# Editing a minibinder against a DUF2188 protein

The target is a DUF2188 domain-containing protein from Bacillales, possibly a single domain of it.

Target sequence: MPWSENDYPASMKNLPEEVRNKAIEIANALLEEGYAEGRSIAIGIDRARDAVGEGQGSDKGRPVYHLKPKENGDGWQLVKEGSESSIAAGETKSEVSDRAKEHVQEQEGILVIHREDGSIQDRLYEN

Starting minibinder: DSNSSESDEERRQRRRRKRRLKRDRRALREVFYLLYYELQQEAEQAGGKNPPYYREEFEQAEREFRREMRDIERELREVDRQ

Predicted structure:
């Protein structure tokens, strides 16, 4: 038996519930088609974000990431647009900034940098 | 600058395939980082220790991730050679 709402991969743990349940559905269908587990999970999550949240917020299919303060006010985080999971986190903006730039460049994405008050300061790699 | 025998439709199909492969590559990297971040969060909550069962799951996922990444990168090189 593949995945379910009560037994899903750890990589899905911090997805919004609606996205996670859709990702499970898509990943299970891909497994039944003979795709490898890792690829099924990855494609499932990616397509679920697209289906549920219109999930890229990206120009021309590029993912968008946000370097922003955590809601509890204690630190900074890197989050992909359409996701609630932090990809990276740290106590200061500069601690997270270098890791954020590396990650976003590896993903060929766009990085939105926020100020401490949450407003947008800059956008990188929009090209 | 492209081969003069290639149709507009063939060129569009090649671009779509390349874009999809890049999207899949990004998705694989994202899933791997999500798992790594989850393990780091749990280690911090447990006083900085990695639980053994998450470590084994991570290693299995890493092997699968590397295999799938090699396959996608090979396909991307093949698309660029077409």
């Amino acid at each position: 038996m593949p995945w379910s709402e009560n037994d899903y991969p750890a990589s899905m743990k911090n997805l919004p519930e609606e996205v996670r349940n859709k990702a499970i559905e898509i990943a299970n269908a891909l497994l039944e088609e003979g795709y490898a587990e890792g690829r099924s999970i990855a494609i499932g999550i990616d397509r679920a974000r697209d289906a549920v949240g219109e999930g890229q917020g990206s120009d021309k299919g590029r993912p968008v990431y946000h370097l922003k303060p955590k809601e509890n006010g204690d630190g900074w985080q890197l989050v992909k647009e359409g996701s609630e999971s932090s990809i990276a986190a740290g106590e200061t903006k500069s601690e997270v900034s270098d890791r954020a730039k590396e990650h976003v460049q590896e993903q060929e994405g766009i990085l939105v940098i926020h100020r401490e008050d949450g407003s947008i300061q800059d956008r990188l790699y929009e090209n | 600058d492209s081969n003069s025998s290639e149709s507009d439709e063939e060129r569009r199909q090649r671009r779509r395939r390349k874009r999809r492969l890049k999207r899949d590559r990004r998705a694989l990297r994202e899933v791997f980082y999500l798992l790594y971040y989850e393990l780091q969060q749990e280690a911090e909550q447990a006083g900085g220790k990695n639980p053994p069962y998450y470590r084994e799951e991570f290693e299995q996922a890493e092997r699968e991730f590397r295999r799938e990444m090699r396959d996608i990168e090979r396909e991307l090189r093949e698309v660029d050679r077409q």

Every structure and binding effect described here is a computer prediction, not a measurement.

## 1. R26L/A27V/E64S

With R26L/A27V/E64S, computed binding goes down. In the binder's first helix, Arg26 rests against the target's Pro63 and Gln107, whereas Leu26 meets His103. Val27 keeps alanine's contacts with target Ala42 and Asp46 and adds Ile43. In the second helix, Ser64 removes a negative charge near target Glu37. However, the binder shifts and its Arg23 loses salt bridges to target Asp46 and Asp50, which may outweigh the gains. The starting design remains the current lead.

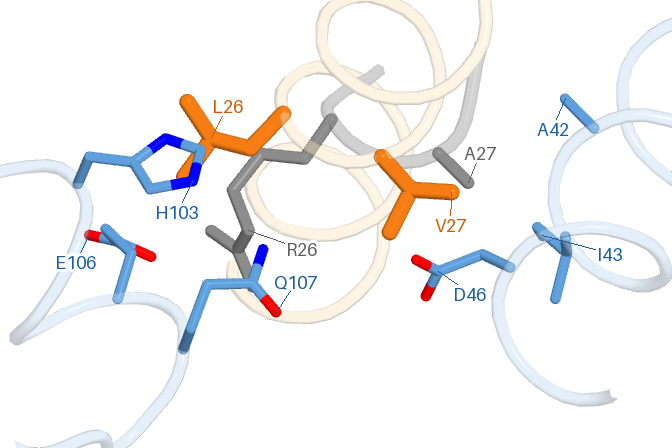
R26L and A27V near target Ala42, Asp46 and His103, with the old binder laid onto the new pose; old side chains are gray, new ones orange and target residues blue. Throughout, dashed lines are the polar contacts of just the one model drawn; only those that persist from model to model count as bonds in the text.

## 2. K22Y/L35Q

The K22Y/L35Q mutant is predicted to bind far worse and is dropped. In the current lead, binder Lys22 has no lasting contact and Leu35 only grazes target Ala10. The mutant cannot be placed reliably, and these sparse contacts do not explain why.

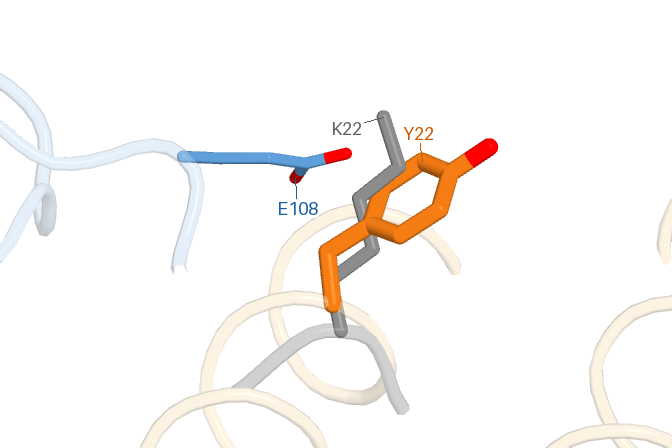
K22Y near target Glu108, with the mutant laid onto the earlier pose.

## 3. R19D/L35P

R19D/L35P is predicted to bind more weakly, so the current lead stays. Binder position 19 makes no persistent contact with either side chain, and Pro35 loses leucine's faint touch on target Ala10. Proline lacks the backbone NH that a helix uses for hydrogen bonding, so it may distort the first helix, though the charge reversal could also contribute.

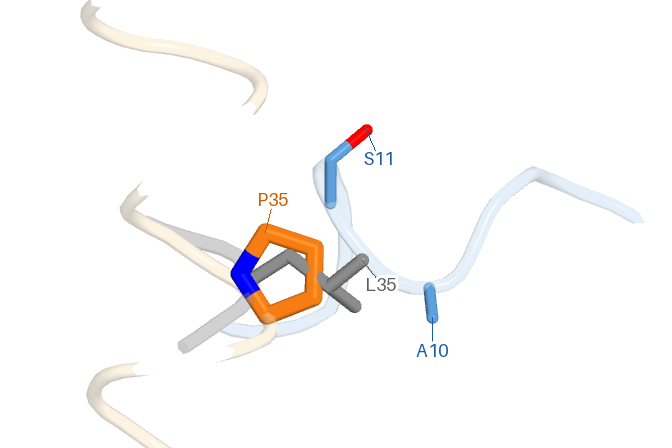
L35P beside target Ala10 and Ser11.

## 4. D24V/E38S/E64R

Computed binding goes down sharply with D24V/E38S/E64R, which is discarded. Binder Asp24 normally lies against target Ile43, and Glu38 hydrogen-bonds to target Asn14, perhaps beyond serine's reach. Arg64 might be expected to complement target Glu37, but no dependable complex emerges in which to check this.

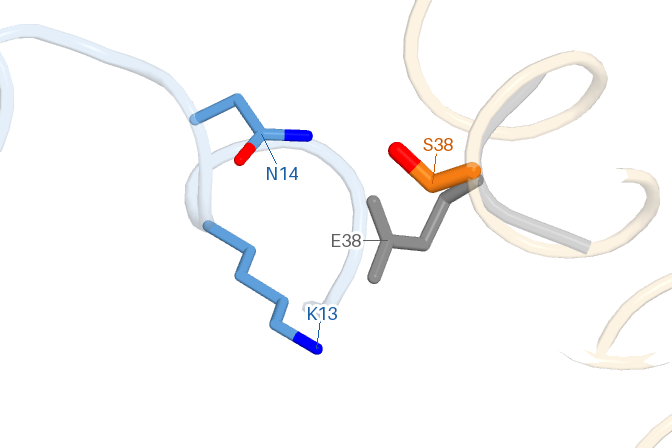
E38S near target Lys13 and Asn14, with the mutant laid onto the earlier pose.

## 5. R26Q/A27G

R26Q/A27G is predicted to bind much more weakly and is set aside, its placement uncertain. Glutamine removes the charge of binder Arg26, while glycine removes the methyl group that Ala27 sets against target Ala42 and Asp46. Glycine also favors helices less than alanine does, so both packing and helix stability may suffer.

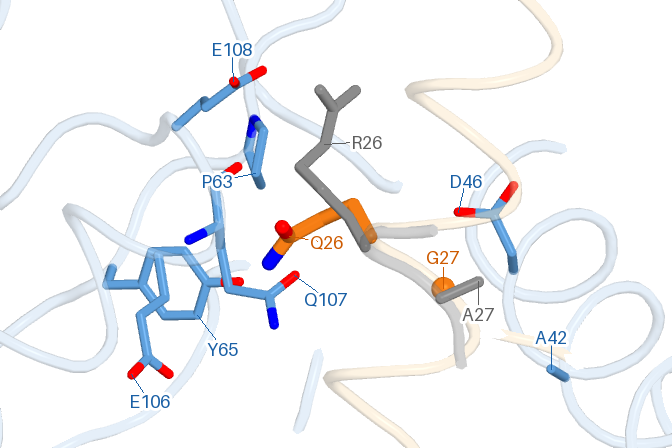
R26Q and A27G near target Ala42, Asp46, Pro63 and Gln107, with the mutant laid onto the earlier pose.

## 6. K22Y/R26Y/Y36D

For K22Y/R26Y/Y36D, computed binding goes down, leaving the current lead in place. The binder docks differently, and none of the new side chains holds on to the target. Arg26's packing against target Pro63 and Gln107 is gone, as is Tyr36's light contact with target Arg99, so the edits appear to give up contacts without supplying their own.

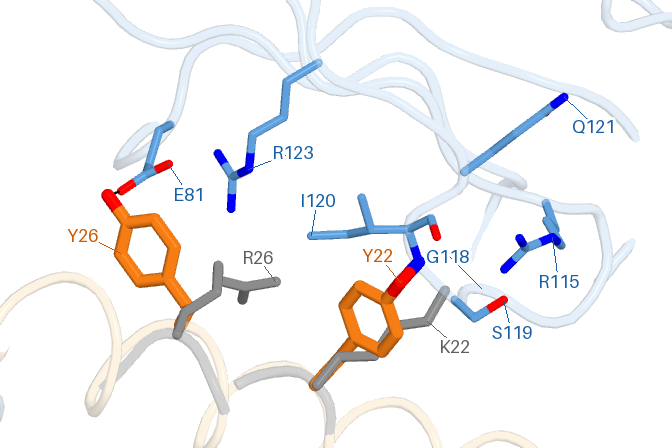
R26Y and K22Y near target Arg115, Ser119 and Ile120, with the old binder laid onto the new pose.

## 7. R26Q/E68N

The R26Q/E68N mutant is predicted to bind worse and is not kept. Binder Glu68, in the second helix, forms a salt bridge with target Arg39. Neutral Asn68 only skims that residue, Ala36 and Gly38, while Gln26 finds no partner in the shifted pose. Either loss could contribute.

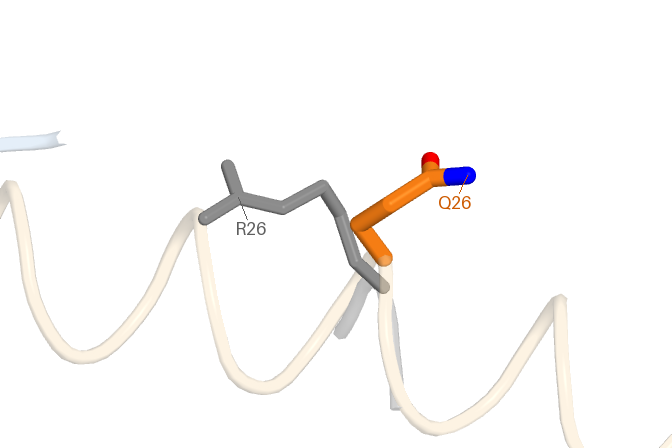
R26Q with the old binder laid onto the new pose, where no target residue is close enough to be drawn.

## 8. K22N/R23Y

K22N/R23Y is predicted to bind far more weakly and is rejected. No trustworthy pose is found. Binder Lys22 has no regular partner to lose, but Arg23 forms salt bridges with Asp46 and Asp50, one turn apart on a target helix. Uncharged tyrosine cannot reproduce these, making it the likelier cause.

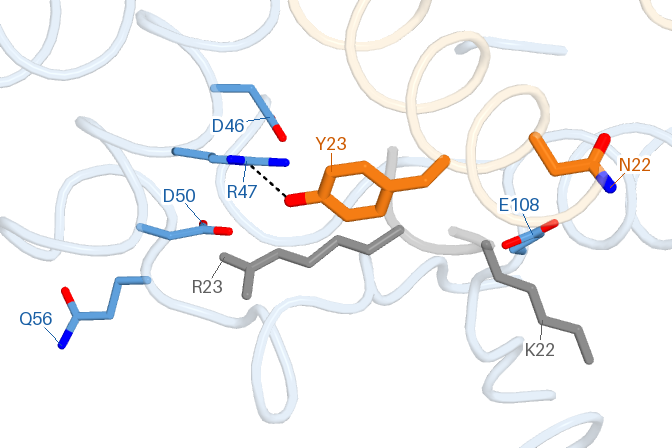
R23Y and K22N near target Asp46, Arg47 and Asp50.

## 9. R26T/E30Q

With R26T/E30Q, computed binding goes down and the current lead stands. Glutamine has roughly glutamate's shape without its charge, and binder position 30 goes from a salt bridge with target Arg49 to a glancing contact. Thr26 does not engage the target, and the shifted binder also loses Arg23's packing on target Asp46.

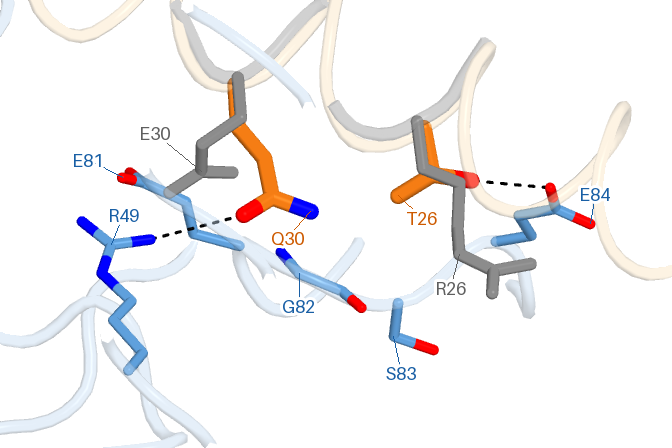
E30Q and R26T near target Arg49 and Glu81, with the old binder laid onto the new pose.

## 10. R26K/A27Q/Y37E

R26K/A27Q/Y37E is predicted to bind much worse and goes no further. Lys26 preserves the binder's charge there, but Gln27 may crowd the spot where alanine meets target Ala42 and Asp46. Glu37 removes the binder ring that rests on target Ser86 and Ile87. With no credible pose, these explanations remain tentative.

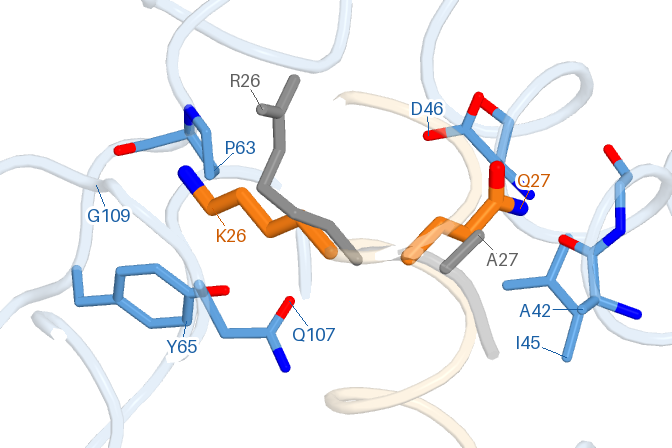
A27Q and R26K near target Ala42, Asp46 and Pro63, with the mutant laid onto the earlier pose.

## 11. R23K/V31S/E64K

Computed binding goes down steeply for R23K/V31S/E64K, which has no settled pose and is dropped. Binder Lys23 stays positive but lacks arginine's broad guanidinium group for bridging target Asp46 and Asp50. Small, polar Ser31 seems a poor substitute for valine against target Ile41 and Ala42. Any benefit from Lys64 near target Glu37 is not apparent.

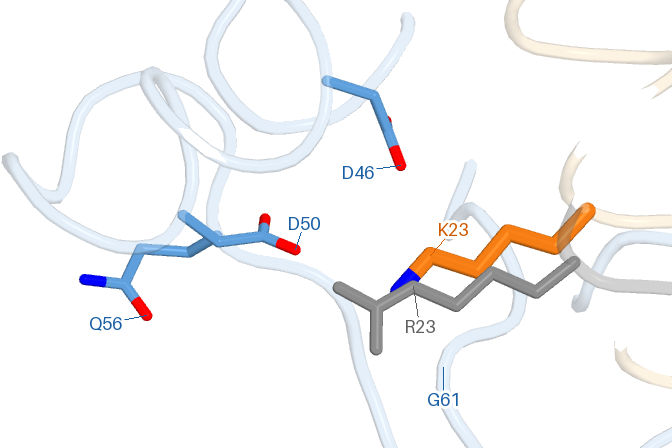
R23K near target Asp46 and Asp50.

## 12. A27V/R29Y/Q41H

A27V/R29Y/Q41H is predicted to bind far worse, and the current lead is unchanged. Binder Val27 still meets target Ala42 and Asp46, and position 41 stays out of contact. Tyr29 loses arginine's hydrogen bond to the backbone of target Glu106 and its packing on Gln107. As the binder shifts, its Arg12, Arg15 and Arg16 reach the target loop around Asn72 and Asp74, but Arg23 stops packing on Asp46. This exchange does not clearly explain so large a drop.

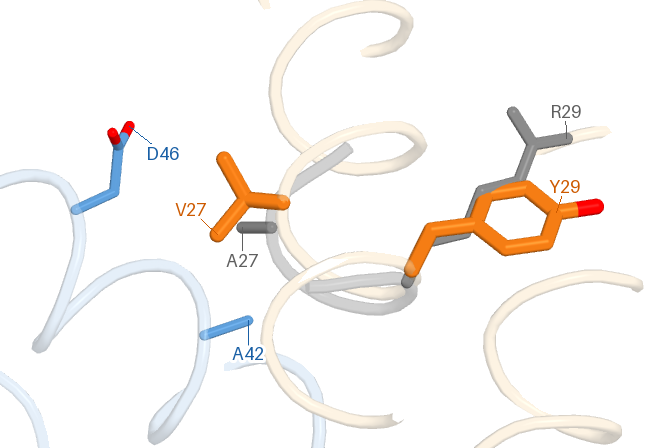
A27V and R29Y with target Ala42 and Asp46, the old binder laid onto the new pose.

## 13. R26L/E30M/E64L

The R26L/E30M/E64L mutant is predicted to bind more weakly and is passed over. In a different docking arrangement, binder Leu26 lies against target Gln107 and Leu64 against Gly38. Met30 gives up the salt bridge to target Arg49 and merely brushes Asp46. The nonpolar contacts seem insufficient to compensate for the charges removed.

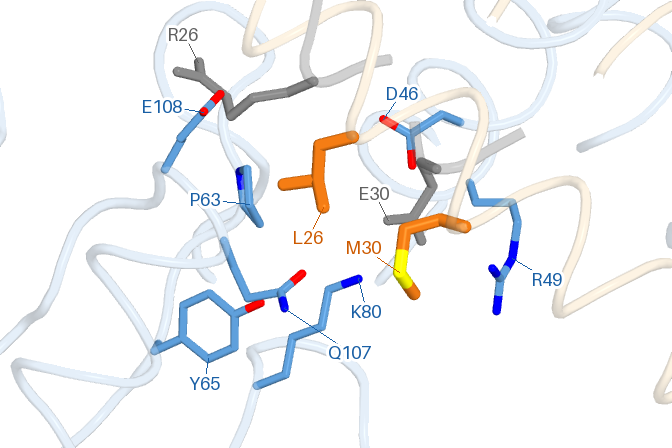
R26L and E30M near target Asp46, Arg49 and Gln107.

## 14. K22Y/R29K/V31Y

With K22Y/R29K/V31Y, computed binding goes up, and this mutant becomes the current lead. Binder Tyr31 keeps valine's contacts with target Ile41 and Ala42, and its larger ring also reaches Ser11 and Gly38. Tyr22 just grazes target Asp117, while Lys29 loses arginine's contacts.

The pose shifts, bringing binder Arg12 against target Asn72, Arg15 into a salt bridge with Asp74, and Arg23 against Asp117. Arg23's packing on Asp46 is lost, as are the salt bridges from binder Glu30 to Arg49 and Glu68 to Arg39, so these are evidently dispensable here. Tyr31's broader packing plausibly explains the gain, though it is not tested alone.

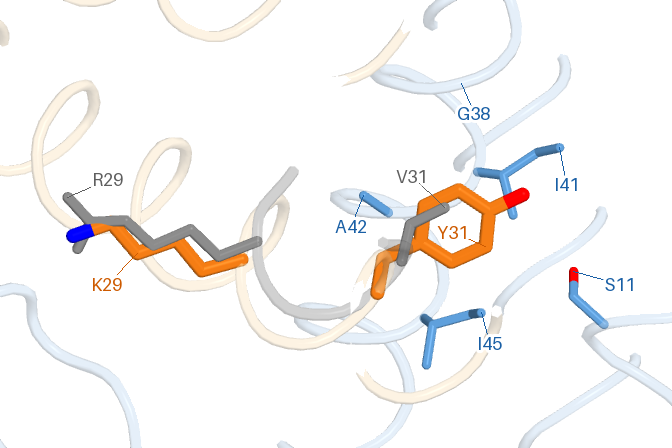
V31Y and R29K with target Ser11, Gly38, Ile41, Ala42 and Ile45, the old binder laid onto the new pose.

## 15. L35Q/E68D

L35Q/E68D is predicted to bind more tightly and becomes the current lead. Binder Gln35 grazes target Ser11 as leucine did, and neighboring Leu34 now packs against it. Asp68 keeps its negative charge and light contacts with target Ala36 and Arg39, adding Gly38. These small changes only partly explain the gain. K22Y and L35Q, unfavorable together in mutant 2, now coexist, showing how an edit's effect can depend on the surrounding sequence.

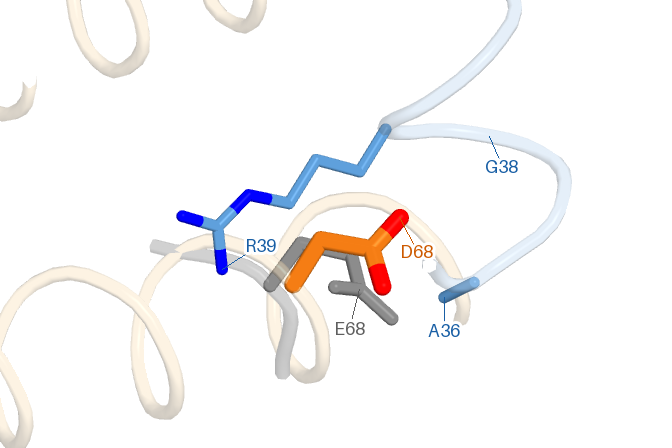
E68D beside target Ala36, Gly38 and Arg39.

## 16. R16M/R26E/E38W

For R16M/R26E/E38W, computed binding stays about the same, and the current lead is retained. Binder Met16 loses a faint contact with target Glu71. Glu26 gives up arginine's salt bridge to target Asp117 and hydrogen bond to Ser119, but also removes a like charge beside Arg115. Trp38 trades polar bonds to target Lys13 and Asn14 for packing on Ala10 and Ser11. In the shifted pose, binder Leu28 gains target Arg39 while Tyr31 loses Ser11 and Gly38. Gains and losses may roughly cancel.

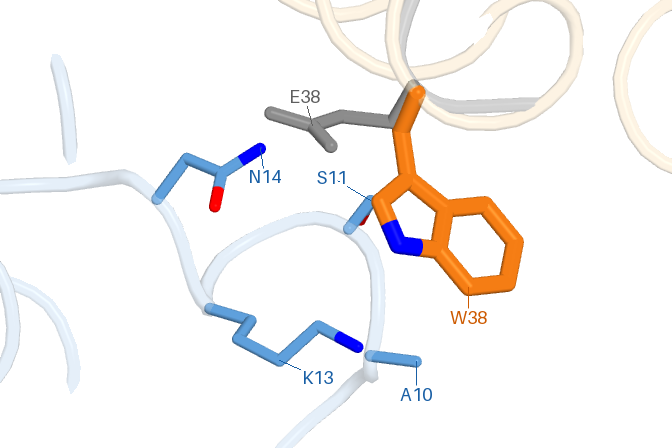
E38W near target Ala10, Ser11, Lys13 and Asn14, with the old binder laid onto the new pose.

## The resulting design

The best design is mutant 15, carrying K22Y/R29K/V31Y/L35Q/E68D. It is predicted to bind far better than the starting design, with a confidently modelled interface.

Final sequence: DSNSSESDEERRQRRRRKRRLYRDRRALKEYFYLQYYELQQEAEQAGGKNPPYYREEFEQAEREFRRDMRDIERELREVDRQ

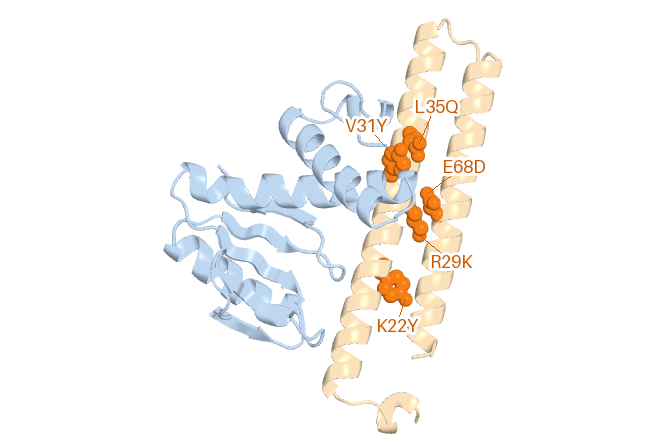
The whole final complex, with the target pale blue, the binder pale orange and side chains that differ from the start as orange spheres.

## What the predictions favor

The binder's first helix carries most of the interface. The predictions favor a large aromatic residue at position 31, covering target Ser11, Gly38, Ile41, Ala42 and Ile45. Around it, binder Leu28 and Leu34 add packing, and small Ala27 sits against target Asp46.

Complementary charges surround this patch. Arginine suits binder position 23, facing target Asp46 and Asp50, and position 15, facing Asp74. Binder Arg19 and Arg26 engage the target loop around Asp117, although Arg26 can be replaced alongside other edits at little predicted cost. Acidic side chains suit the target's basic residues: binder Asp24 pairs with Arg39 and Arg47, Glu38 and Glu42 with Lys13, and Glu75 with Arg39.

The predictions argue against replacing binder Arg23 or Ala27, placing a small polar residue at 31, or putting proline or glycine in the first helix. Because every mutant combines edits, these preferences are inferences, and any new edit needs judging in the full sequence and its resulting pose.